Shaping a nanobody to fit a VOC domain protein

An arginine on one strand of the target, a VOC domain-containing protein from Algoriphagus, sits where two loops of a designed nanobody meet. Here we follow replacements in that nanobody, each made on the best design so far. All the structures and binding effects are inferred by computation, not observed in experiments.

Target sequence: MIDIERLDHVLITIPPNTREEVKRFYTETLLLKEIPGTHPNGAIWIQIGEIELHIREEDDHQSASARHSAWVVKDLEAAKAFLQKENIEISFSSLIEGRDRCFFRDPWGNRFELIEYGK

Starting nanobody: QVQLQESGGGLVQAGGSLRLSCVASGRPVSTLYMVWFRQAPGKERKFVAAITGTMTAYAESVKGRFTISRDNAKNTVHLQMNSLKPEDTAVYYCHSFTVESSDAYWGKGTQVTVSS

This is the structural model for those sequences.
């Protein structure tokens, strides 16, 4: 039996030789906090609430995939307005009772869902 | 469906300039993530530059030399390549996708050759 406690982190990929531009996007455009230090395989680590987002260069990086993680936000309308102000396209999801959501991608194609519960 | 057609490749001497164009059909480029990749012989395809909305991103090897831009009226994305080096020699591909995961497209490529 695999007795799982929690999700510790997720990993996404980026094209080779884009590491510094990617770091700038996540820390300066999305205003997320980098976890400092030298990480395995030269990865960039970003704090996402209680878990980590690991970002690693990969030769076969796929820019168009359905794969995504979902991030719970306190105020989805504020998050949408922020993304639109940064000229990041969002797609509107179908309604799911009890939650609002939307999707966006980083410039390298990684997909994310933003969710607000309790609406 | 989106179709992508690159043009503007050719032979140029080191230090020279070229301007690549990628004409999209089937969907407005303003709704697309548009990306340039390049592939040298025997090498893997490598990211060059991307544009979505007014956001741009560049590989470090081309930053300051290449500029990506979009012309919505002509449904076209351009890659202005300045201060070209022999290591910029490659087939340049236009690539496109949307926030929806199933919409991903590739052009057939345009050859850029930089001689010393």
């Amino acid at each position: 039996m695999i007795d799982i406690e929690r999700l510790d982190h997720v990993l996404i990929t980026i094209p080779p030789n884009t590491r510094e531009e990617v770091k700038r996007f996540y820390t300066e455009t999305l205003l997320l906090k980098e976890i400092p230090g030298t990480h395995p395989n030269g990865a960039i680590w970003i704090q996402i609430g209680e878990i980590e987002l690991h970002i690693r260069e990969e030769d076969d990086h796929q820019s168009a995939s359905a794969r995504h993680s979902a991030w719970v936000v306190k105020d989805l309308e504020a998050a949408k307005a922020f993304l639109q102000k940064e000229n990041i396209e969002i797609s509107f999801s179908s309604l799911i009772e009890g939650r609002d959501r939307c999707f966006f991608r980083d410039p390298w194609g990684n997909r994310f869902e933003l969710i607000e519960y309790g609406k | 469906q989106v179709q992508l057609q690159e043009s503007g490749g050719g032979l140029v001497q080191a230090g020279g300039s070229l301007r690549l164009s990628c004409v999209a059909s089937g969907r407005p480029v303003s709704t697309l993530y548009m990306v340039w990749f390049r592939q040298a012989p025997g090498k893997e395809r490598k990211f060059v530059a991307a544009i979505t909305g007014t956001m741009t991103a560049y590989a470090e090897s081309v930053k300051g030399r290449f500029t990506i831009s979009r012309d919505n009226a002509k449904n076209t994305v351009h890659l202005q390549m300045n201060s070209l080096k022999p290591e910029d020699t490659a087939v340049y591909y236009c690539h496109s996708f949307t926030v929806e995961s199933s919409d991903a497209y590739w052009g057939k490529g345009t050859q850029v050759t930089v001689s010393s």

Residues are numbered sequentially along each chain, not by an antibody scheme. The arginine is the target's Arg105, met by the binder's CDR1 and CDR3 loops. CDR2 lies against the target's helical Glu21 and Phe25 and its loop residues Asn87, Pro107 and Trp108.

Q: The binder's Tyr33, in CDR1, rests on the target's Arg105 and hydrogen-bonds to its backbone. What is the expected affinity change for Y33E?

A: A decrease, with no reliable placement for the binder. Glutamate probably cannot replace a flat ring lying against the arginine. Tyr33 stays.

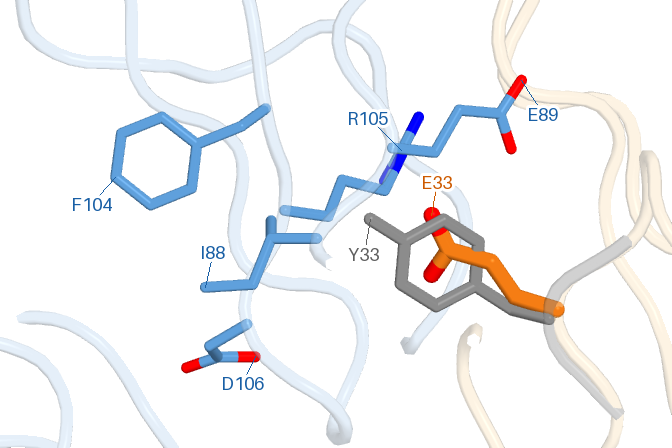
Y33E laid onto the earlier pose, with the old side chain gray, the new one orange, and target residues including Glu89 and Arg105 blue. The close-ups each come from a single predicted structure, whose polar contacts are dashed; the text follows the consensus of the predictions, so the two can differ.

Q: Ser101, in the binder's CDR3, only grazes the target's Ala64 and Arg105. Is S101N likely to harm binding?

A: No, it is likely neutral, and serine stays. The backbone of Asn101 hydrogen-bonds to Arg105, but the binder's Val99 loses its own bond there and its Met55 leaves the target's Ile88. These changes may cancel.

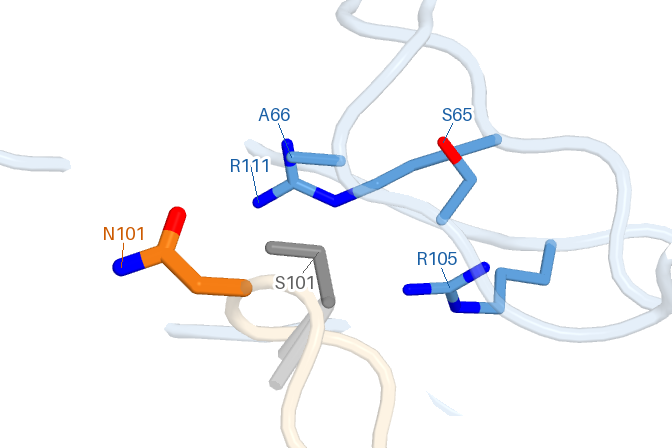
S101N beside the target's Ala66, Arg105 and Arg111.

Q: The binder's Tyr33 and Thr98 (CDR3) hydrogen-bond to the target's Arg105, while its Gly53 (CDR2) brushes Asn87 and its Ser101 brushes Ala64 and Arg105. How does Y33D + G53K + T98N + S101D alter recognition of the target?

A: Predicted recognition worsens, and no dependable arrangement emerges. Losing the ring at 33 is a plausible cause, though this variant cannot separate the replacements.

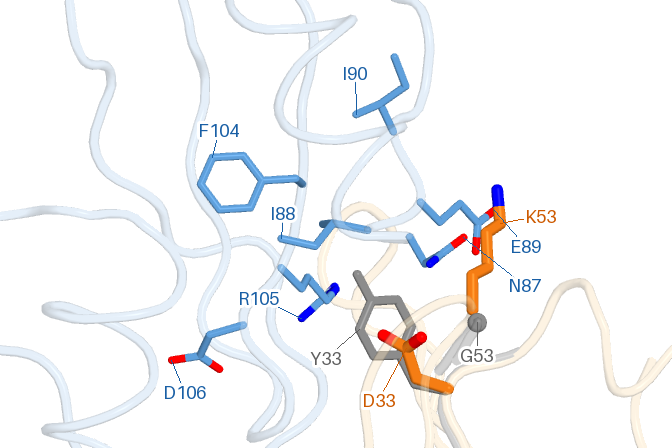
Y33D and G53K laid onto the earlier pose, near the target's Asn87 and Arg105.

Q: Val99 in CDR3 nestles against the target's Glu89, Ser91, Phe103 and Phe104, and its backbone bonds to Arg105 and Arg111. What should V99Y do to affinity?

A: A decrease is predicted, and the binder's position becomes uncertain. A space that suits compact valine may be too tight for tyrosine.

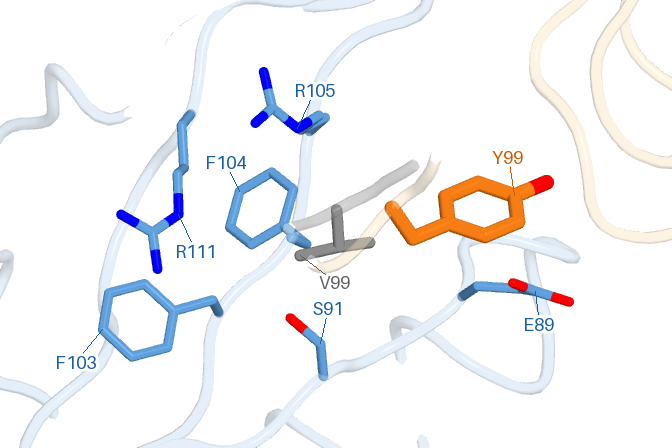
V99Y among the target's Glu89, Ser91, Phe103 and Phe104.

Q: Ala50 in CDR2 hardly reaches the target's Pro107. Is A50V likely to be harmful?

A: No, it is likely beneficial. Valine now sits against the proline ring, and its extra methyl groups probably fill a small nonpolar gap. The binder's Glu44 also loses a close approach to the target's like-charged Asp59. A50V is carried forward.

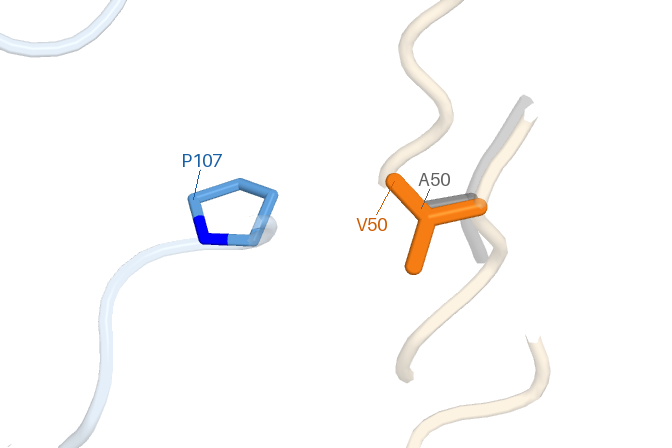
A50V next to the target's Pro107.

Q: Met55 in CDR2 lies against the target's Phe25, Ile88 and Pro107. How does M55F change recognition?

A: Modelled recognition improves greatly. Phe55 contacts the target's Arg24, Phe25, Pro107 and Trp108, and a rigid ring plausibly fills this hollow between helix and loop better than flexible methionine. The binder's Thr52 now meets Pro107 and its Thr56 backbone bonds to Arg24, although its Thr54 loses a hydrogen bond to Asn87 and its Phe97 leaves Ala64. M55F is kept.

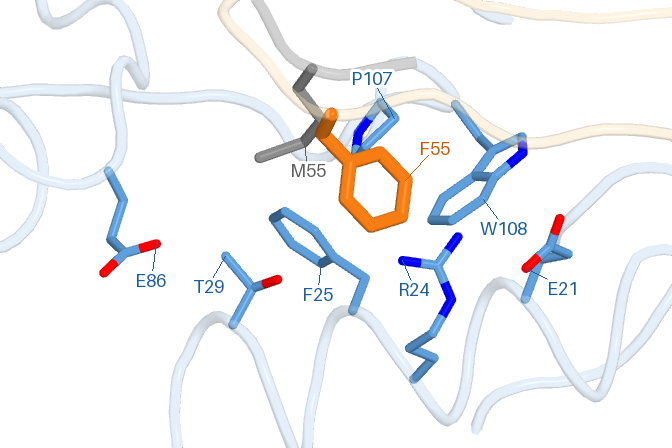
M55F with the target's Arg24, Phe25, Pro107 and Trp108.

Q: Thr54 in CDR2 still leans on the target's Asn87. What affinity change is expected from T54N?

A: None to speak of. Asparagine keeps the contact and adds a hydrogen bond to Asn87, which may do little more than replace a bond to water. Threonine stays.

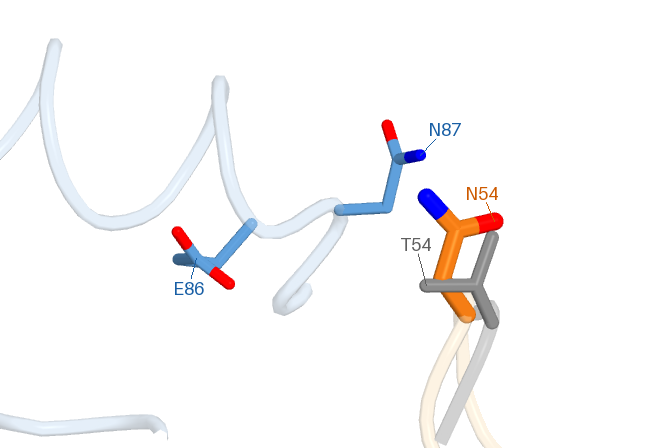
T54N beside the target's Glu86 and Asn87.

Q: The binder's Tyr33 now touches the target's Pro107 as well as Arg105. Is Y33D likely to hurt binding?

A: Yes, a large loss is predicted, with no trustworthy pose. As with glutamate, the ring is gone, and a negative charge near the target's Glu89 may add to the cost.

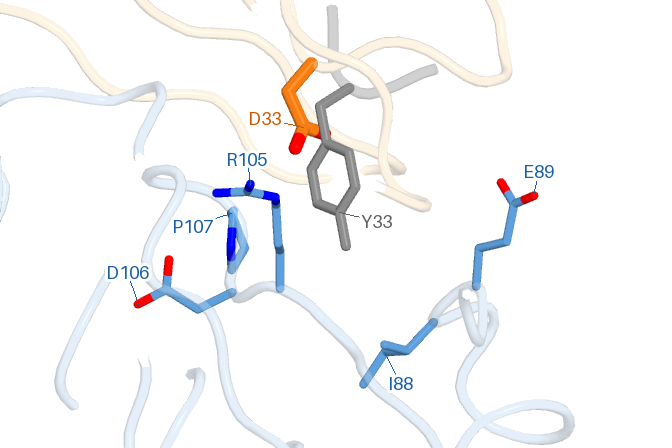
Y33D near the target's Glu89, Arg105 and Pro107.

Q: In CDR2, Ala57 touches the target's Glu21 and Trp108, and Tyr58 skims Asn17 and Glu21. In CDR3, Val99 sits by the target's Phe103 and Phe104, and Ser101 meets Ala66. How does A57K + Y58F + V99F + S101R affect recognition?

A: Computed recognition worsens sharply, and the binder cannot be placed with confidence. A ring at 99 recalls V99Y, so crowding is one suspect, but the other replacements may contribute.

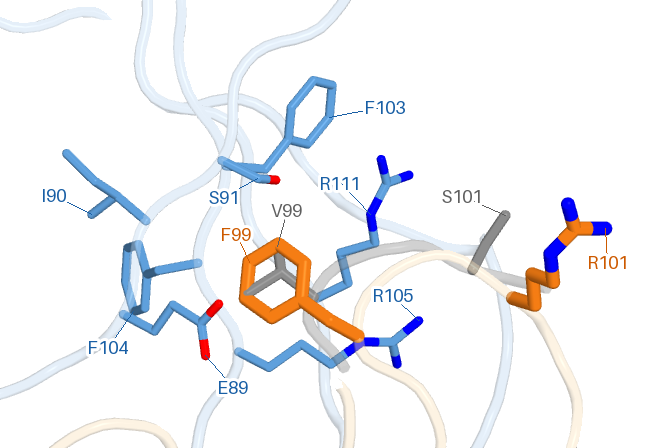
V99F and S101R with the target's Phe103, Phe104, Arg105 and Arg111.

Q: Y33H puts a smaller ring where the binder's Tyr33 meets the target's Arg105 and Pro107. What is the expected affinity change?

A: Essentially none, so it is not adopted. Histidine still lies on Arg105, without the hydrogen bond or the Pro107 contact. Elsewhere, gains include a salt bridge from the binder's Arg27 to the target's Glu89, while losses include the binder's Thr54 contact with Asn87. Set beside the acidic variants, this suggests that a ring matters more than tyrosine's hydroxyl.

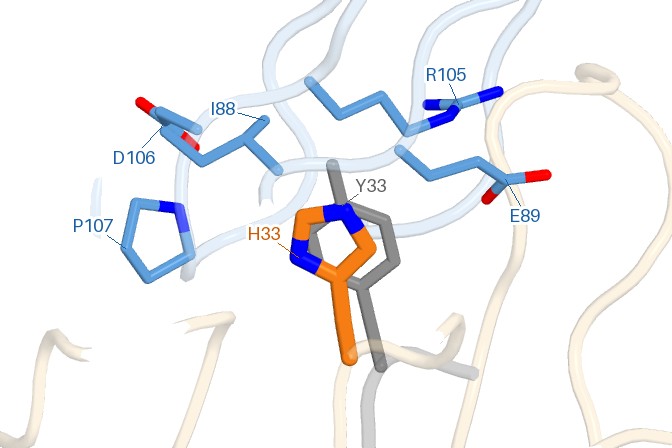
Y33H beside the target's Arg105, Asp106 and Pro107.

Q: The binder's Ser101 rests on the target's Ala66. Is S101W likely to be harmful to binding?

A: Yes, likely harmful. Tryptophan reaches only the same alanine, and the binder's Arg27 gains a salt bridge to the target's Glu89. These contacts do not explain the decline.

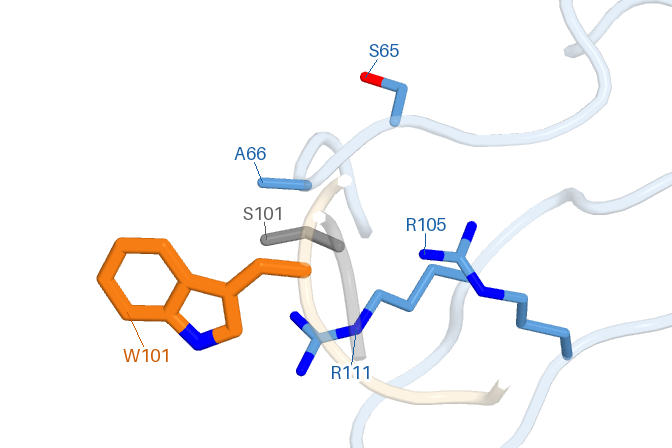
S101W near the target's Ser65 and Ala66.

Q: The binder's Val50 touches the target's Pro107, its Ala57 meets Glu21 and Trp108, its Phe97 (CDR3) covers Ser63, Arg105 and Gly109, and its Ser101 meets Ala66. What does V50Y + A57G + F97Y + S101R do to recognition?

A: Recognition is predicted to be much worse, with no convincing pose. Larger side chains may crowd the interface while glycine loosens CDR2, but no single replacement can be blamed.

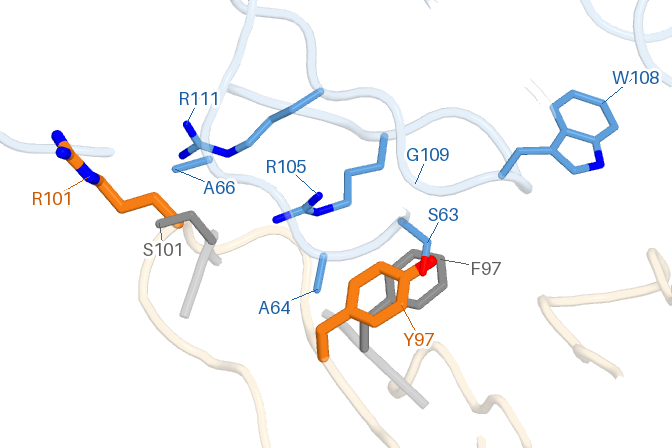
F97Y and S101R with the target's Ser63, Ala66, Arg105 and Gly109.

Q: In CDR2, Val50 and Thr52 touch the target's Pro107, Phe55 fills the neighbouring hollow, and the Thr56 backbone bonds to the target's Arg24. What affinity change is expected for V50Y + T52F + F55T + T56E?

A: A large decrease, and the binder shifts. Its Tyr50 bonds to the backbone of the target's Pro107 and Trp108, and its Phe52 touches Pro107. Its Thr55 bonds to Glu21 and keeps Trp108 but gives up the rest of the hollow, while its Glu56 loses the Arg24 bond. The new polar contacts probably cannot repay the lost packing.

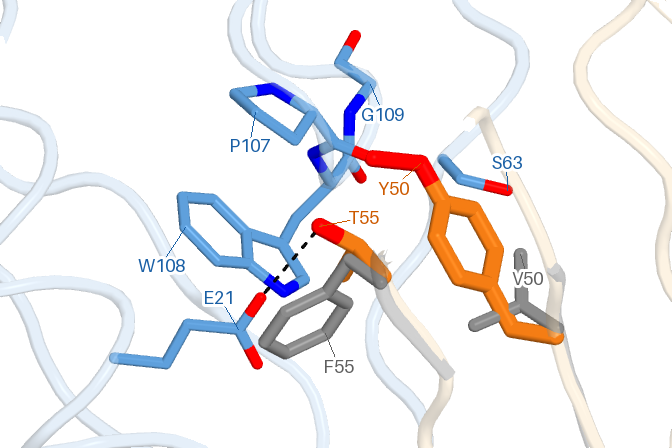
F55T and V50Y, with the old binder laid onto the new pose, near the target's Glu21, Pro107 and Trp108.

Q: The binder's Tyr33 lies on the target's Arg105 and Pro107, its Thr54 touches Asn87, its Thr56 bonds to Arg24, and its Asp103 (CDR3) grazes Ala64. Is Y33H + T54N + T56L + D103E likely to harm binding?

A: No, it is likely beneficial, and all four are kept. His33 stays on Arg105, while Asn54 hydrogen-bonds to the target's Asn87 and the backbone of Lys85 and Glu86. Leu56 retains the backbone bond to Arg24, and Glu103 makes no lasting contact. The target's Glu89 gains a salt bridge with the binder's Arg27 and a bond to the Val99 backbone. Y33H and T54N were each neutral alone, so the gain may come from their pairing or from the other replacements.

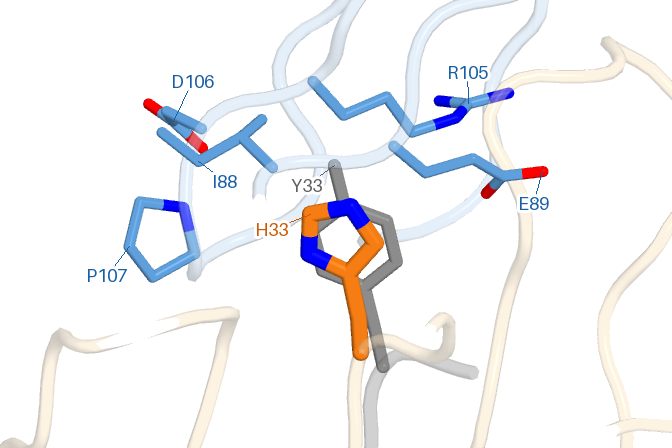
Y33H with the target's Glu89, Arg105 and Asp106.

Q: The binder's Phe55 occupies the hollow by the target's Phe25, its Ala57 and, faintly, Tyr58 touch Glu21, and its Val99 lies against Phe103 and Phe104. How does F55D + A57G + Y58G + V99Y alter recognition?

A: Modelled recognition falls steeply, leaving no reliable pose. A charge in the hollow and extra bulk at 99 could disrupt both patches at once, and the glycines may make CDR2 floppier.

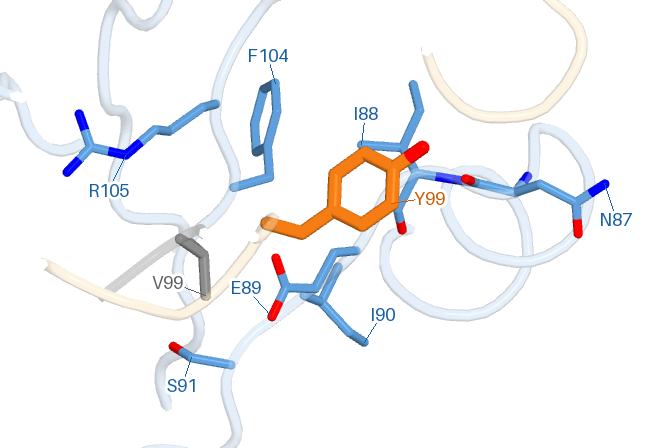
V99Y laid onto the earlier pose, near the target's Glu89, Ser91 and Phe104.

Q: Thr98 in CDR3 bonds to the target's Arg105 through its backbone. What is the expected affinity change for T98Y?

A: An increase, making this the best design so far. Tyr98 keeps the same backbone bond, and the binder's framework Phe47 loses touch with the target's Pro15. The contacts offer no clear reason for the gain.

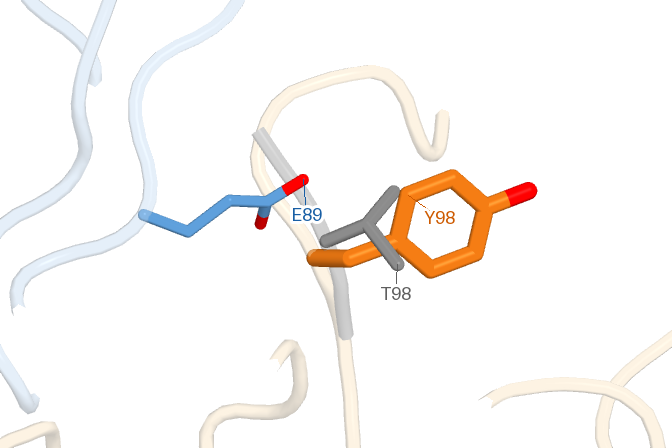
T98Y near the target's Glu89.

Q: The binder's new Tyr98 holds the target's Arg105 by that backbone bond alone. Is Y98E likely to be harmful?

A: Yes, likely harmful, so tyrosine stays. The bond survives and the binder's Phe47 and Ser102 gain contacts, but its Val99 loses a backbone bond to the target's Glu89. Repulsion between the new glutamate and Glu89 is a reasonable guess.

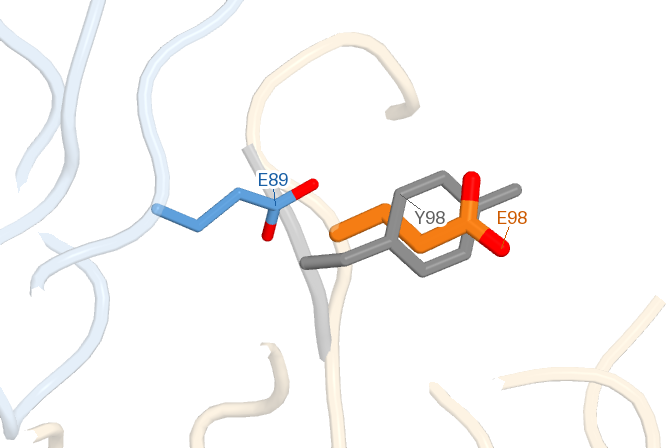
Y98E near the target's Glu89.

Q: Arg27 in CDR1 forms a salt bridge with the target's Glu89. How does R27D change recognition?

A: Predicted recognition worsens. Asp27 finds no stable partner, and the binder's His33 loses a hydrogen bond to the backbone of the target's Asp106. Reversing the charge probably removes a useful attraction.

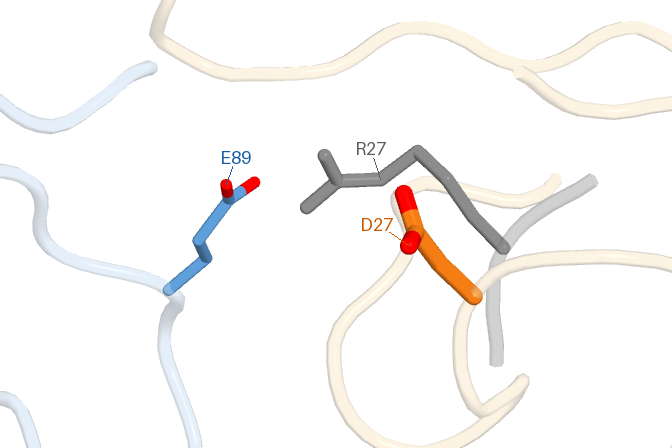
R27D with the target's Glu89.

Q: The binder's Phe55 sits among the target's Arg24, Phe25, Pro107 and Trp108. What should F55W do to affinity?

A: A large decrease is predicted. Tryptophan keeps Arg24, Phe25 and Pro107 but trades Trp108 for the target's Thr29. Its larger ring system probably cannot sit as phenylalanine does, suggesting that the hollow selects for shape as well as nonpolar surface.

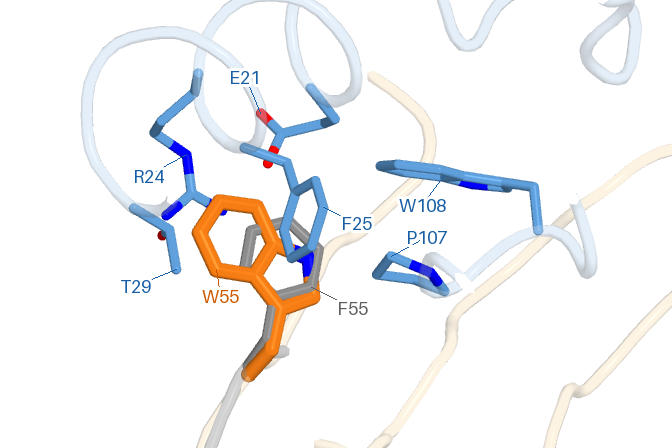
F55W among the target's Arg24, Phe25, Thr29, Pro107 and Trp108.

The best design overall carries Y33H + A50V + T54N + M55F + T56L + T98Y + D103E. It is predicted to bind far better than the start, with a confidently modelled interface.

Final nanobody: QVQLQESGGGLVQAGGSLRLSCVASGRPVSTLHMVWFRQAPGKERKFVAVITGNFLAYAESVKGRFTISRDNAKNTVHLQMNSLKPEDTAVYYCHSFYVESSEAYWGKGTQVTVSS

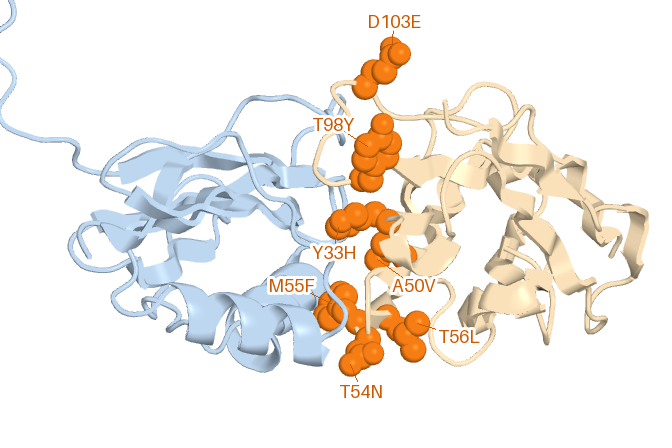
The final complex, with the target pale blue, the binder pale orange, and side chains that differ from the start as orange spheres.

So what does this target want? In CDR2, the predictions most strongly favor phenylalanine at 55, in the hollow lined by the target's Arg24, Phe25, Pro107 and Trp108, supported by valine at 50 against Pro107. Around the target's Arg105 they favor a ring at binder position 33, either tyrosine or histidine, and a compact valine at 99. The binder's Phe97 and CDR3 backbone also engage that arginine, though their contributions are not isolated.

Near the target's Glu89, the predictions favor arginine at binder position 27 and, for less clear reasons, tyrosine at 98. Asparagine at 54 supplies hydrogen bonds but is part of a gain only in combination. The things to avoid are acidic side chains at binder positions 27, 33 and 98, tryptophan at 55 or 101, and a bulky ring at 99.